# Mutating a helical minibinder against a HigA antidote protein

This site on a HigA family addiction module antidote protein from Acetobacteraceae posed a problem of mixed chemistry. A positively charged loop lay beside a helix rich in glutamates and a patch of nonpolar side chains, so a small binder had to face all three at once.

Target sequence: MTKPRIRTHPGEVLLEEFMRPLALSANALARDLAVPPNRITAIINPVAPRSITPDTALRLSRYFGTTPEFWMNLQAAHDLSKAQAESAERIAAEVQPRAA

Starting minibinder, 63 residues: SISKLHVKLEFLLGQAEDMAKQLKAEGADQKDIKAAEDIIDTLNPIIDELNEIEEKIDALANQ

Co-folded model of the target and the binder:
């Protein structure tokens, strides 16, 4: 009945639930992860966040003590829910289920 | 703030989803998998309802 929501981008979770509570700037986190600072700022960008890659997920999981799957699963949930919200009707019109 | 509550609930949901997937991958007892899935099923409608309430509040604020 209700329209499916777009799941939160993992960059927003990184910013709000990890970085802010620990007072970690993007520069400080990037230094600790051994990545360029622009990678972190791009991931947490509120307007057009970049995807968390497997390399970044591995670094985040080691640093914060999560699984890497935690980050990758959130990224997939965001991407799929966004595509469903934006494209599901068009895809249903263009692609029919394969007959069993 | 209200916006941060939304993110915290999505964070908890993400943790429950990761737990359910890890339990399935290791072949855990079905009751443990179901417990994690029950948490997911509880959180999803709560987050949906929060979003609807936030939309109504925003609509009133913009009148």
């Amino acid at each position: 009945m209700t329209k499916p929501r777009i799941r939160t981008h993992p960059g927003e979770v990184l910013l709000e639930e990890f970085m802010r509570p620990l007072a970690l700037s993007a520069n400080a986190l990037a230094r600790d992860l051994a990545v360029p600072p622009n990678r972190i700022t791009a991931i947490i960008n509120p307007v057009a966040p970049r995807s968390i890659t497997p390399d970044t997920a591995l670094r985040l999981s080691r640093y914060f003590g999560t699984t890497p799957e935690f980050w990758m699963n959130l990224q997939a949930a965001h991407d799929l829910s966004k595509a469903q919200a934006e494209s599901a009707e068009r895809i249903a019109a263009e692609v029919q289920p394969r007959a069993a | 703030s209200i916006s941060k509550l939304h993110v915290k609930l999505e964070f908890l949901l993400g943790q429950a989803e990761d737990m359910a997937k890890q339990l399935k991958a290791e072949g855990a007892d079905q009751k443990d998998i179901k417990a994690a899935e029950d948490i997911i099923d509880t959180l999803n409608p709560i987050i949906d309802e929060l979003n609807e309430i936030e939309e109504k509040i925003d609509a009133l604020a913009n009148q």

All structures were predicted, and every verdict on binding was computed from them rather than measured.

In the starting model, the binder's first helix laid Val7 and Phe11 against the nonpolar patch and paired Lys8 with target Glu17. Binder Glu10, Leu13 and Glu17 met target Arg7, while Glu10 and the second helix's Asn44, Ile47 and Asp48 met target Arg5. Each mutant was made from the best binder so far, called the template.

## Leu13→Ala

The Leu13→Ala form of the binder was predicted to grip the target far less tightly. Leu13, in the first helix, had rested against target Arg7, whereas alanine made no lasting contact. The pose shifted, and despite new contacts from binder Ser3 and His6, the salt bridge from binder Glu17 to target Arg7 disappeared. Leucine probably supported the arginine's long hydrocarbon stem.

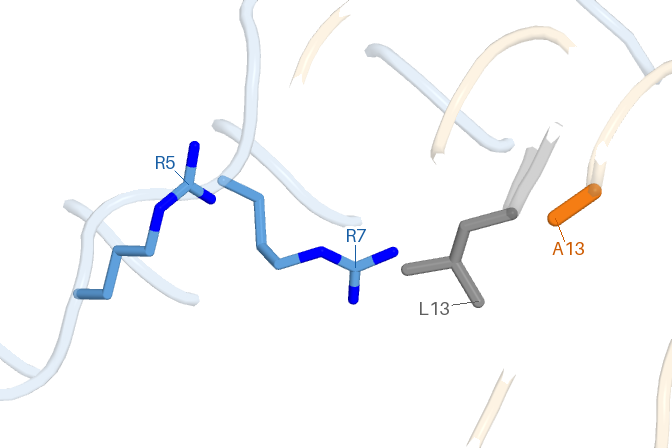
Leu13→Ala, with the old side chain in gray, the new one in orange, and target Arg5 and Arg7 in blue. Here and below, any dashes link polar atoms that lie close in one sampled model; a bond that most other predictions lack is treated as absent in the text.

## Leu13→Ile

The Leu13→Ile mutant was expected to bind much less avidly than the template. Isoleucine also lost contact with target Arg7, the binder moved, and its Glu17, Asn44 and Ile47 let go of the target's arginines. Isoleucine matches leucine in size but branches nearer the backbone, which suggests that shape mattered here as well as hydrophobicity.

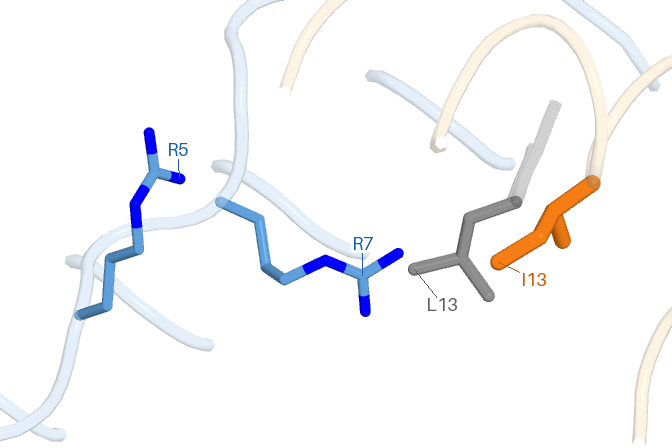
Leu13→Ile beside target Arg5 and Arg7.

## Glu52→Leu

Where Glu52→Leu was made, the binder's computed affinity slipped. Glu52, in the second helix, had only grazed target Thr2, and leucine found no stable partner. These contacts did not explain the decline, although losing a negative charge near the target's basic N-terminal region may have contributed.

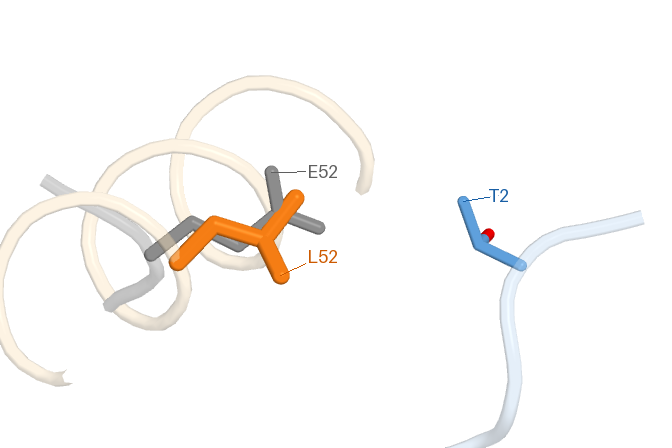
Glu52→Leu beside target Thr2.

## Asn44→Glu

Carrying Asn44→Glu, the binder was predicted to attach far less firmly. This second-helix asparagine had hydrogen-bonded to target Arg5. Glutamate could in principle form a salt bridge there, but it made no steady contact, and in the shifted pose binder Glu10 lost target Arg5 while binder Leu13 and Glu17 lost target Arg7. A complementary charge was apparently no substitute for suitable geometry.

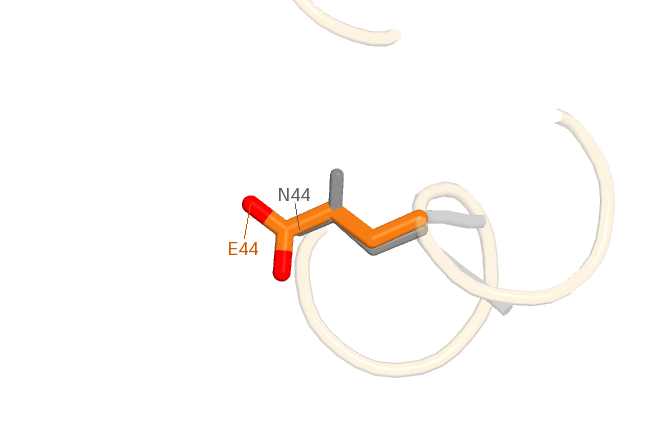
Asn44→Glu, with the old binder laid onto the new pose.

## Lys4→Asp and Lys8→Val

The form with Lys4→Asp and Lys8→Val gripped the target far less tightly in the prediction. In the first helix, Lys8 had formed a salt bridge with target Glu17, and Lys4 had brushed target Glu16 and Glu17. The mutant could not be placed reliably on the target. Removing positive charges beside an acidic helix was a likely cause, though neither mutation was tested alone.

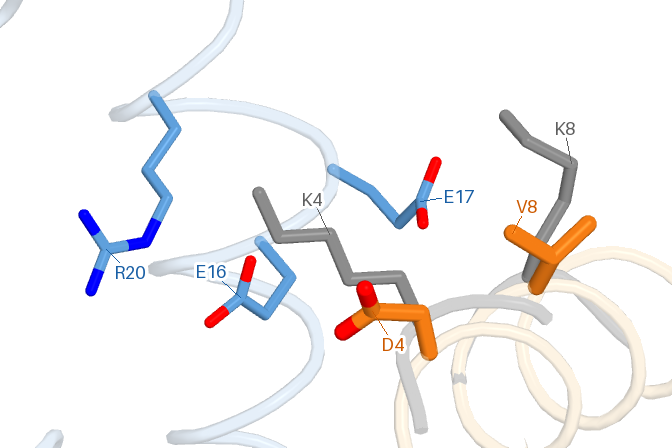
Lys4→Asp and Lys8→Val beside target Glu16, Glu17 and Arg20.

## Lys4→Arg and Lys8→Asp

The mutant combining Lys4→Arg and Lys8→Asp was expected to bind much less avidly than the template. Again no trustworthy binding arrangement emerged. Arginine kept position 4 positive, but aspartate put a negative charge where Lys8 had paired with target Glu17. Repulsion was plausible, although the effects of the two mutations could not be separated.

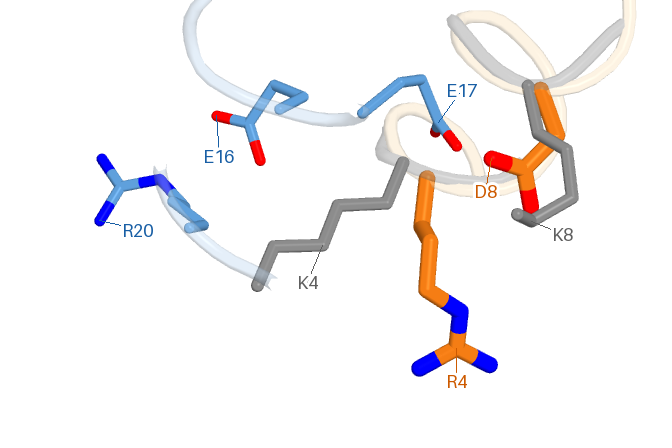
Lys4→Arg and Lys8→Asp, laid onto the template's pose, beside target Glu16, Glu17 and Arg20.

## Phe11→Glu

Where Phe11→Glu was made, predicted affinity fell steeply. The ring of Phe11 had nestled among target Val13, Glu17, Phe18 and Phe70, and with glutamate the binder's position became uncertain. The mutation probably both removed nonpolar packing and demanded the burial of a charge next to another acid.

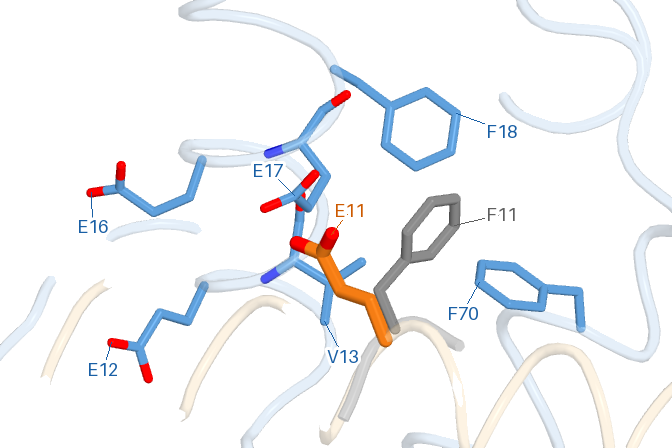
Phe11→Glu, laid onto the template's pose, among target residues including Val13, Glu17, Phe18 and Phe70.

## Lys21→Leu and Glu52→Gln

Carrying Lys21→Leu and Glu52→Gln, the binder was modelled as attaching with about equal firmness. Lys21, in the first helix, had lain against target Asn73, which leucine only skimmed, and Gln52 gave up a faint contact with target Thr2. Both contacts seemed peripheral, unless opposing effects cancelled. The starting design remained the template.

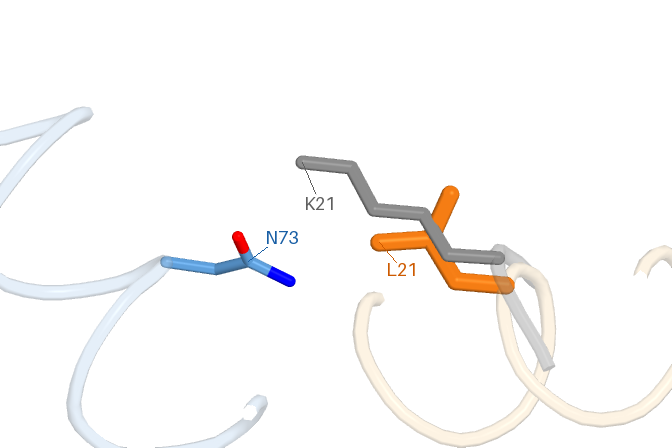
Lys21→Leu beside target Asn73.

## Gln15→Met

The Gln15→Met form was predicted to grip the target more tightly. Gln15, one helical turn beyond binder Phe11, had scarcely reached target Phe70, whereas methionine settled against the ring. Its flexible, nonpolar side chain suits an aromatic surface and probably extended the hydrophobic contact. This mutant became the template.

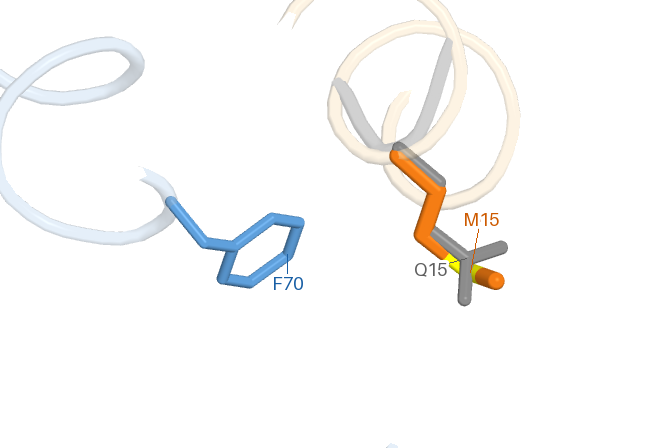
Gln15→Met beside target Phe70.

## Asp58→Glu

The Asp58→Glu mutant was expected to bind much as the template did. Neither residue, late in the second helix, made lasting contact with the target, so lengthening the side chain while keeping its charge presumably changed little. The mutation was not kept.

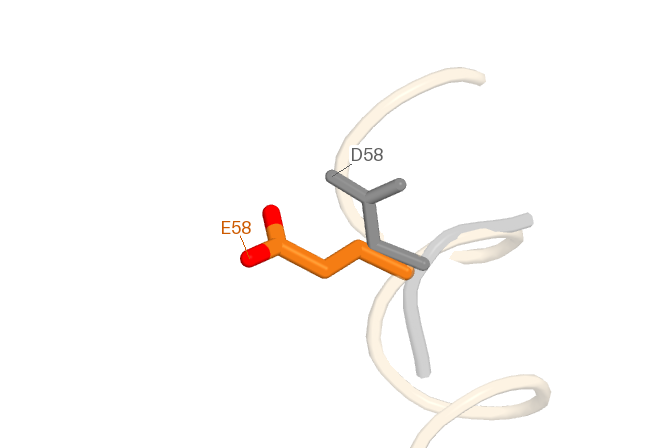
Asp58→Glu on the binder.

## Val7→Ala

Where Val7→Ala was made, computed affinity dropped sharply. Valine had fitted against target Glu12, Val13 and Glu16. Alanine still touched the glutamates but no longer reached Val13, and a new backbone hydrogen bond between binder Lys8 and target Glu17 did not compensate. Valine's methyl groups apparently filled a space that alanine left open.

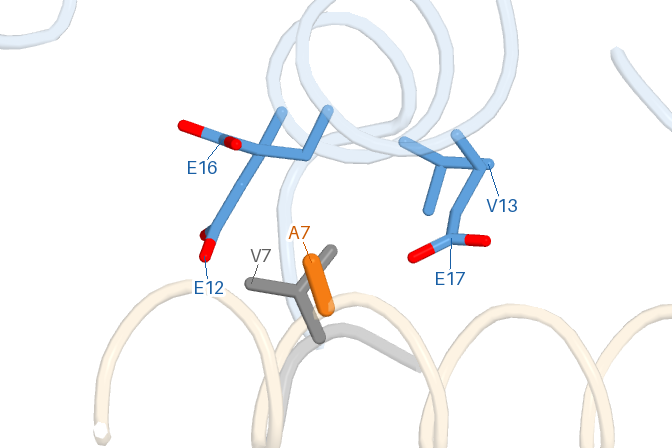
Val7→Ala beside target Glu12, Val13, Glu16 and Glu17.

## Glu10→Asn and Leu13→Ile

Carrying Glu10→Asn and Leu13→Ile, the binder was predicted to attach far less firmly. Glu10 had formed salt bridges with target Arg5 and Arg7, whereas neutral asparagine hydrogen-bonded to target Arg7 and Thr8. Binder Ile13 again missed the target, and the pose shifted. Because Leu13→Ile had already been very costly alone, the asparagine's share was unclear.

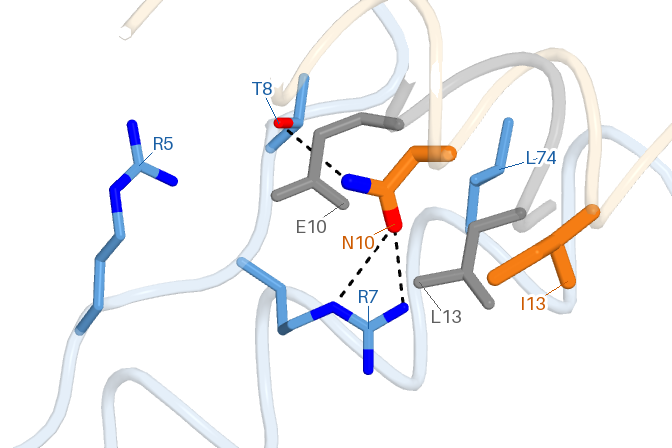
Glu10→Asn and Leu13→Ile beside target Arg5, Arg7, Thr8 and Leu74.

## Ile47→Trp

The Ile47→Trp form was modelled as gripping the target far less tightly. Ile47 had leaned on target Arg5 from the second helix, but tryptophan lay against target Arg7 instead. Despite some new contacts, binder Leu13 and Glu17 lost Arg7, and binder Glu10 lost its salt bridge to Arg5. The bulky ring seemed to disrupt the arrangement around both arginines.

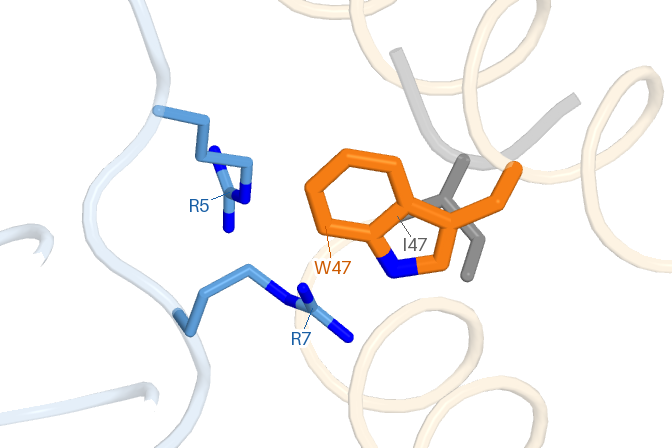
Ile47→Trp beside target Arg5 and Arg7.

## Glu17→Ser

The Glu17→Ser mutant was expected to bind less avidly than the template. The binder's Glu17, in the first helix, had formed a salt bridge with target Arg7, which short, neutral serine could not replace. Binder Leu13 also lost that arginine, and binder Glu10 and Asn44 lost their bonds to target Arg5, suggesting that these contacts depended on one another.

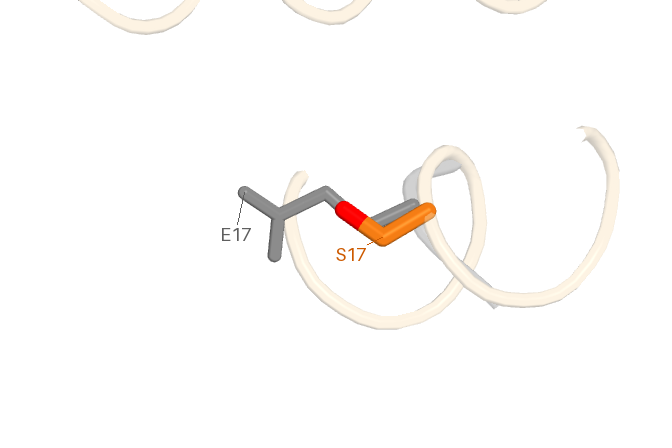
Glu17→Ser, with the old binder laid onto the new pose.

## Glu10→Gln and Asp48→Ser

Where Glu10→Gln and Asp48→Ser were made, predicted affinity fell a long way. Gln10 still touched target Thr8 and hydrogen-bonded to target Arg7, but the salt bridges of Glu10 were gone, as was that between binder Asp48 and target Arg5. Neighbouring contacts to both arginines were lost too. The loop appeared to need negative charge opposite it, although the loss could not be assigned to either mutation alone.

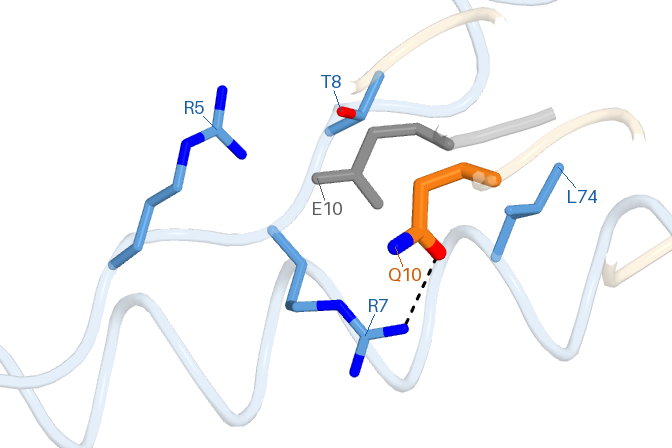
Glu10→Gln beside target Arg5, Arg7, Thr8 and Leu74.

## Ile2→Arg

Carrying Ile2→Arg, the binder was predicted to attach more firmly. Ile2, in the binder's N-terminal loop, had had no regular partner on the target. Arginine formed a salt bridge with target Glu12, lay against and hydrogen-bonded to target Thr8, and bonded to the backbone of target Ile6 and Arg7. Its reach and donor-rich tip probably suited this polar spot well enough to outweigh the loss of binder Met15's packing against target Phe70. This mutant, with Arg2 and Met15, became the template.

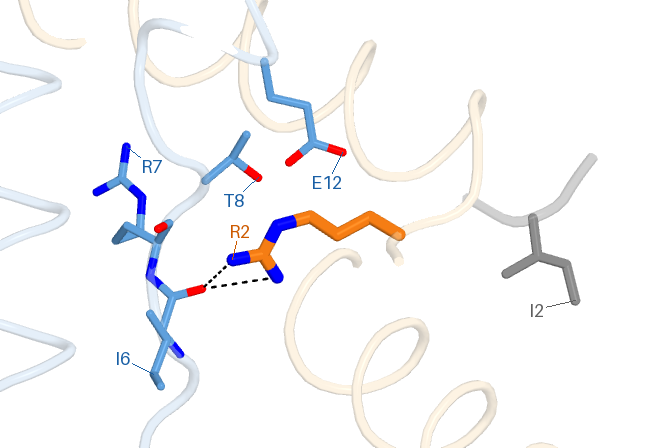
Ile2→Arg, with the old binder laid onto the new pose, beside target Ile6, Arg7, Thr8 and Glu12.

## His6→Gln

The His6→Gln form gripped the target about as tightly in the prediction. His6, in the first helix, had hydrogen-bonded to target Thr8 in the starting design, but in this template it only grazed target Arg5 and Thr8. Glutamine lightly touched Arg5, so one marginal polar contact seemed as good as another. The template kept histidine.

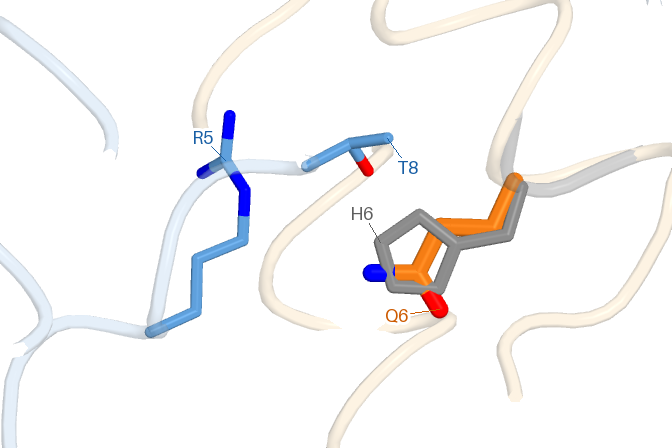
His6→Gln beside target Arg5 and Thr8.

## Leu12→Lys and Glu49→Lys

The mutant combining Leu12→Lys and Glu49→Lys was expected to bind more avidly than the template. Neither position, one in each helix, held a steady contact with the target before or after, so direct contacts did not explain the gain. An effect on the binder's overall charge or helix packing was possible. Both mutations were kept, and neither could be credited alone.

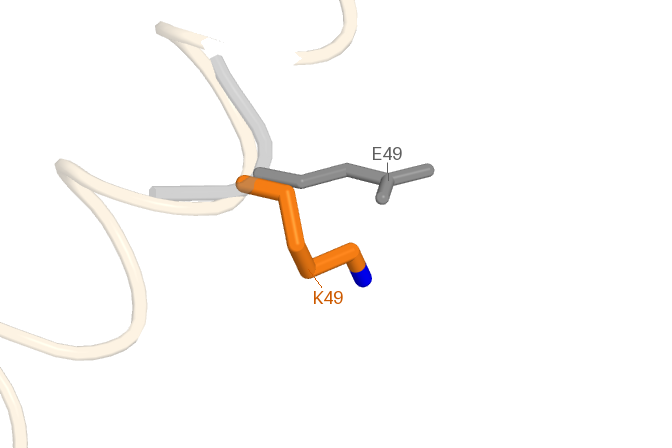
Glu49→Lys on the binder.

## The resulting design

The best design combined Ile2→Arg, Leu12→Lys, Gln15→Met and Glu49→Lys, and was predicted to bind far better than the starting one.

Final sequence: SRSKLHVKLEFKLGMAEDMAKQLKAEGADQKDIKAAEDIIDTLNPIIDKLNEIEEKIDALANQ

Its interface was modelled with confidence. Binder Met15 again rested on target Phe70, and binder Arg2 held target Thr8 and Glu12. The backbone of binder Ser1 also hydrogen-bonded to target Glu12, and binder Asn51 lay against target Arg5.

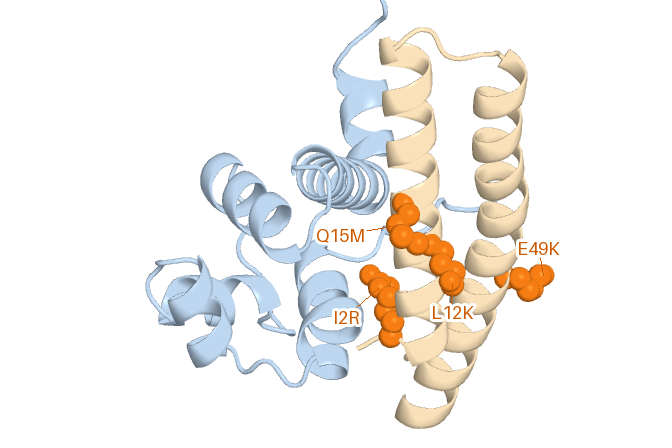
The final complex, with the target in pale blue, the binder in pale orange and the mutated side chains as orange spheres.

## What this target wants from a binder

The predictions favored a nonpolar centre, with binder Val7 against target Val13, an aromatic Phe11 reaching target Phe18 and Phe70, and a flexible Met15 alongside. Facing the acidic helix, they favored long, positive side chains: binder Arg2 for target Glu12 and, on the evidence of paired mutations, binder Lys8 for target Glu17.

Around target Arg5 and Arg7, they favored keeping the binder's network intact, with acids at positions 10, 17 and 48, leucine at 13, asparagine at 44 and isoleucine at 47. Lysines at binder positions 12 and 49 were favored as a pair, for reasons that remained unclear.

The changes to avoid in the binder, by these predictions, were shrinking Val7, putting an acid at position 11, reducing the positive charge opposite the target's glutamates, and neutralizing or reshaping the side chains that cradled the target's loop arginines.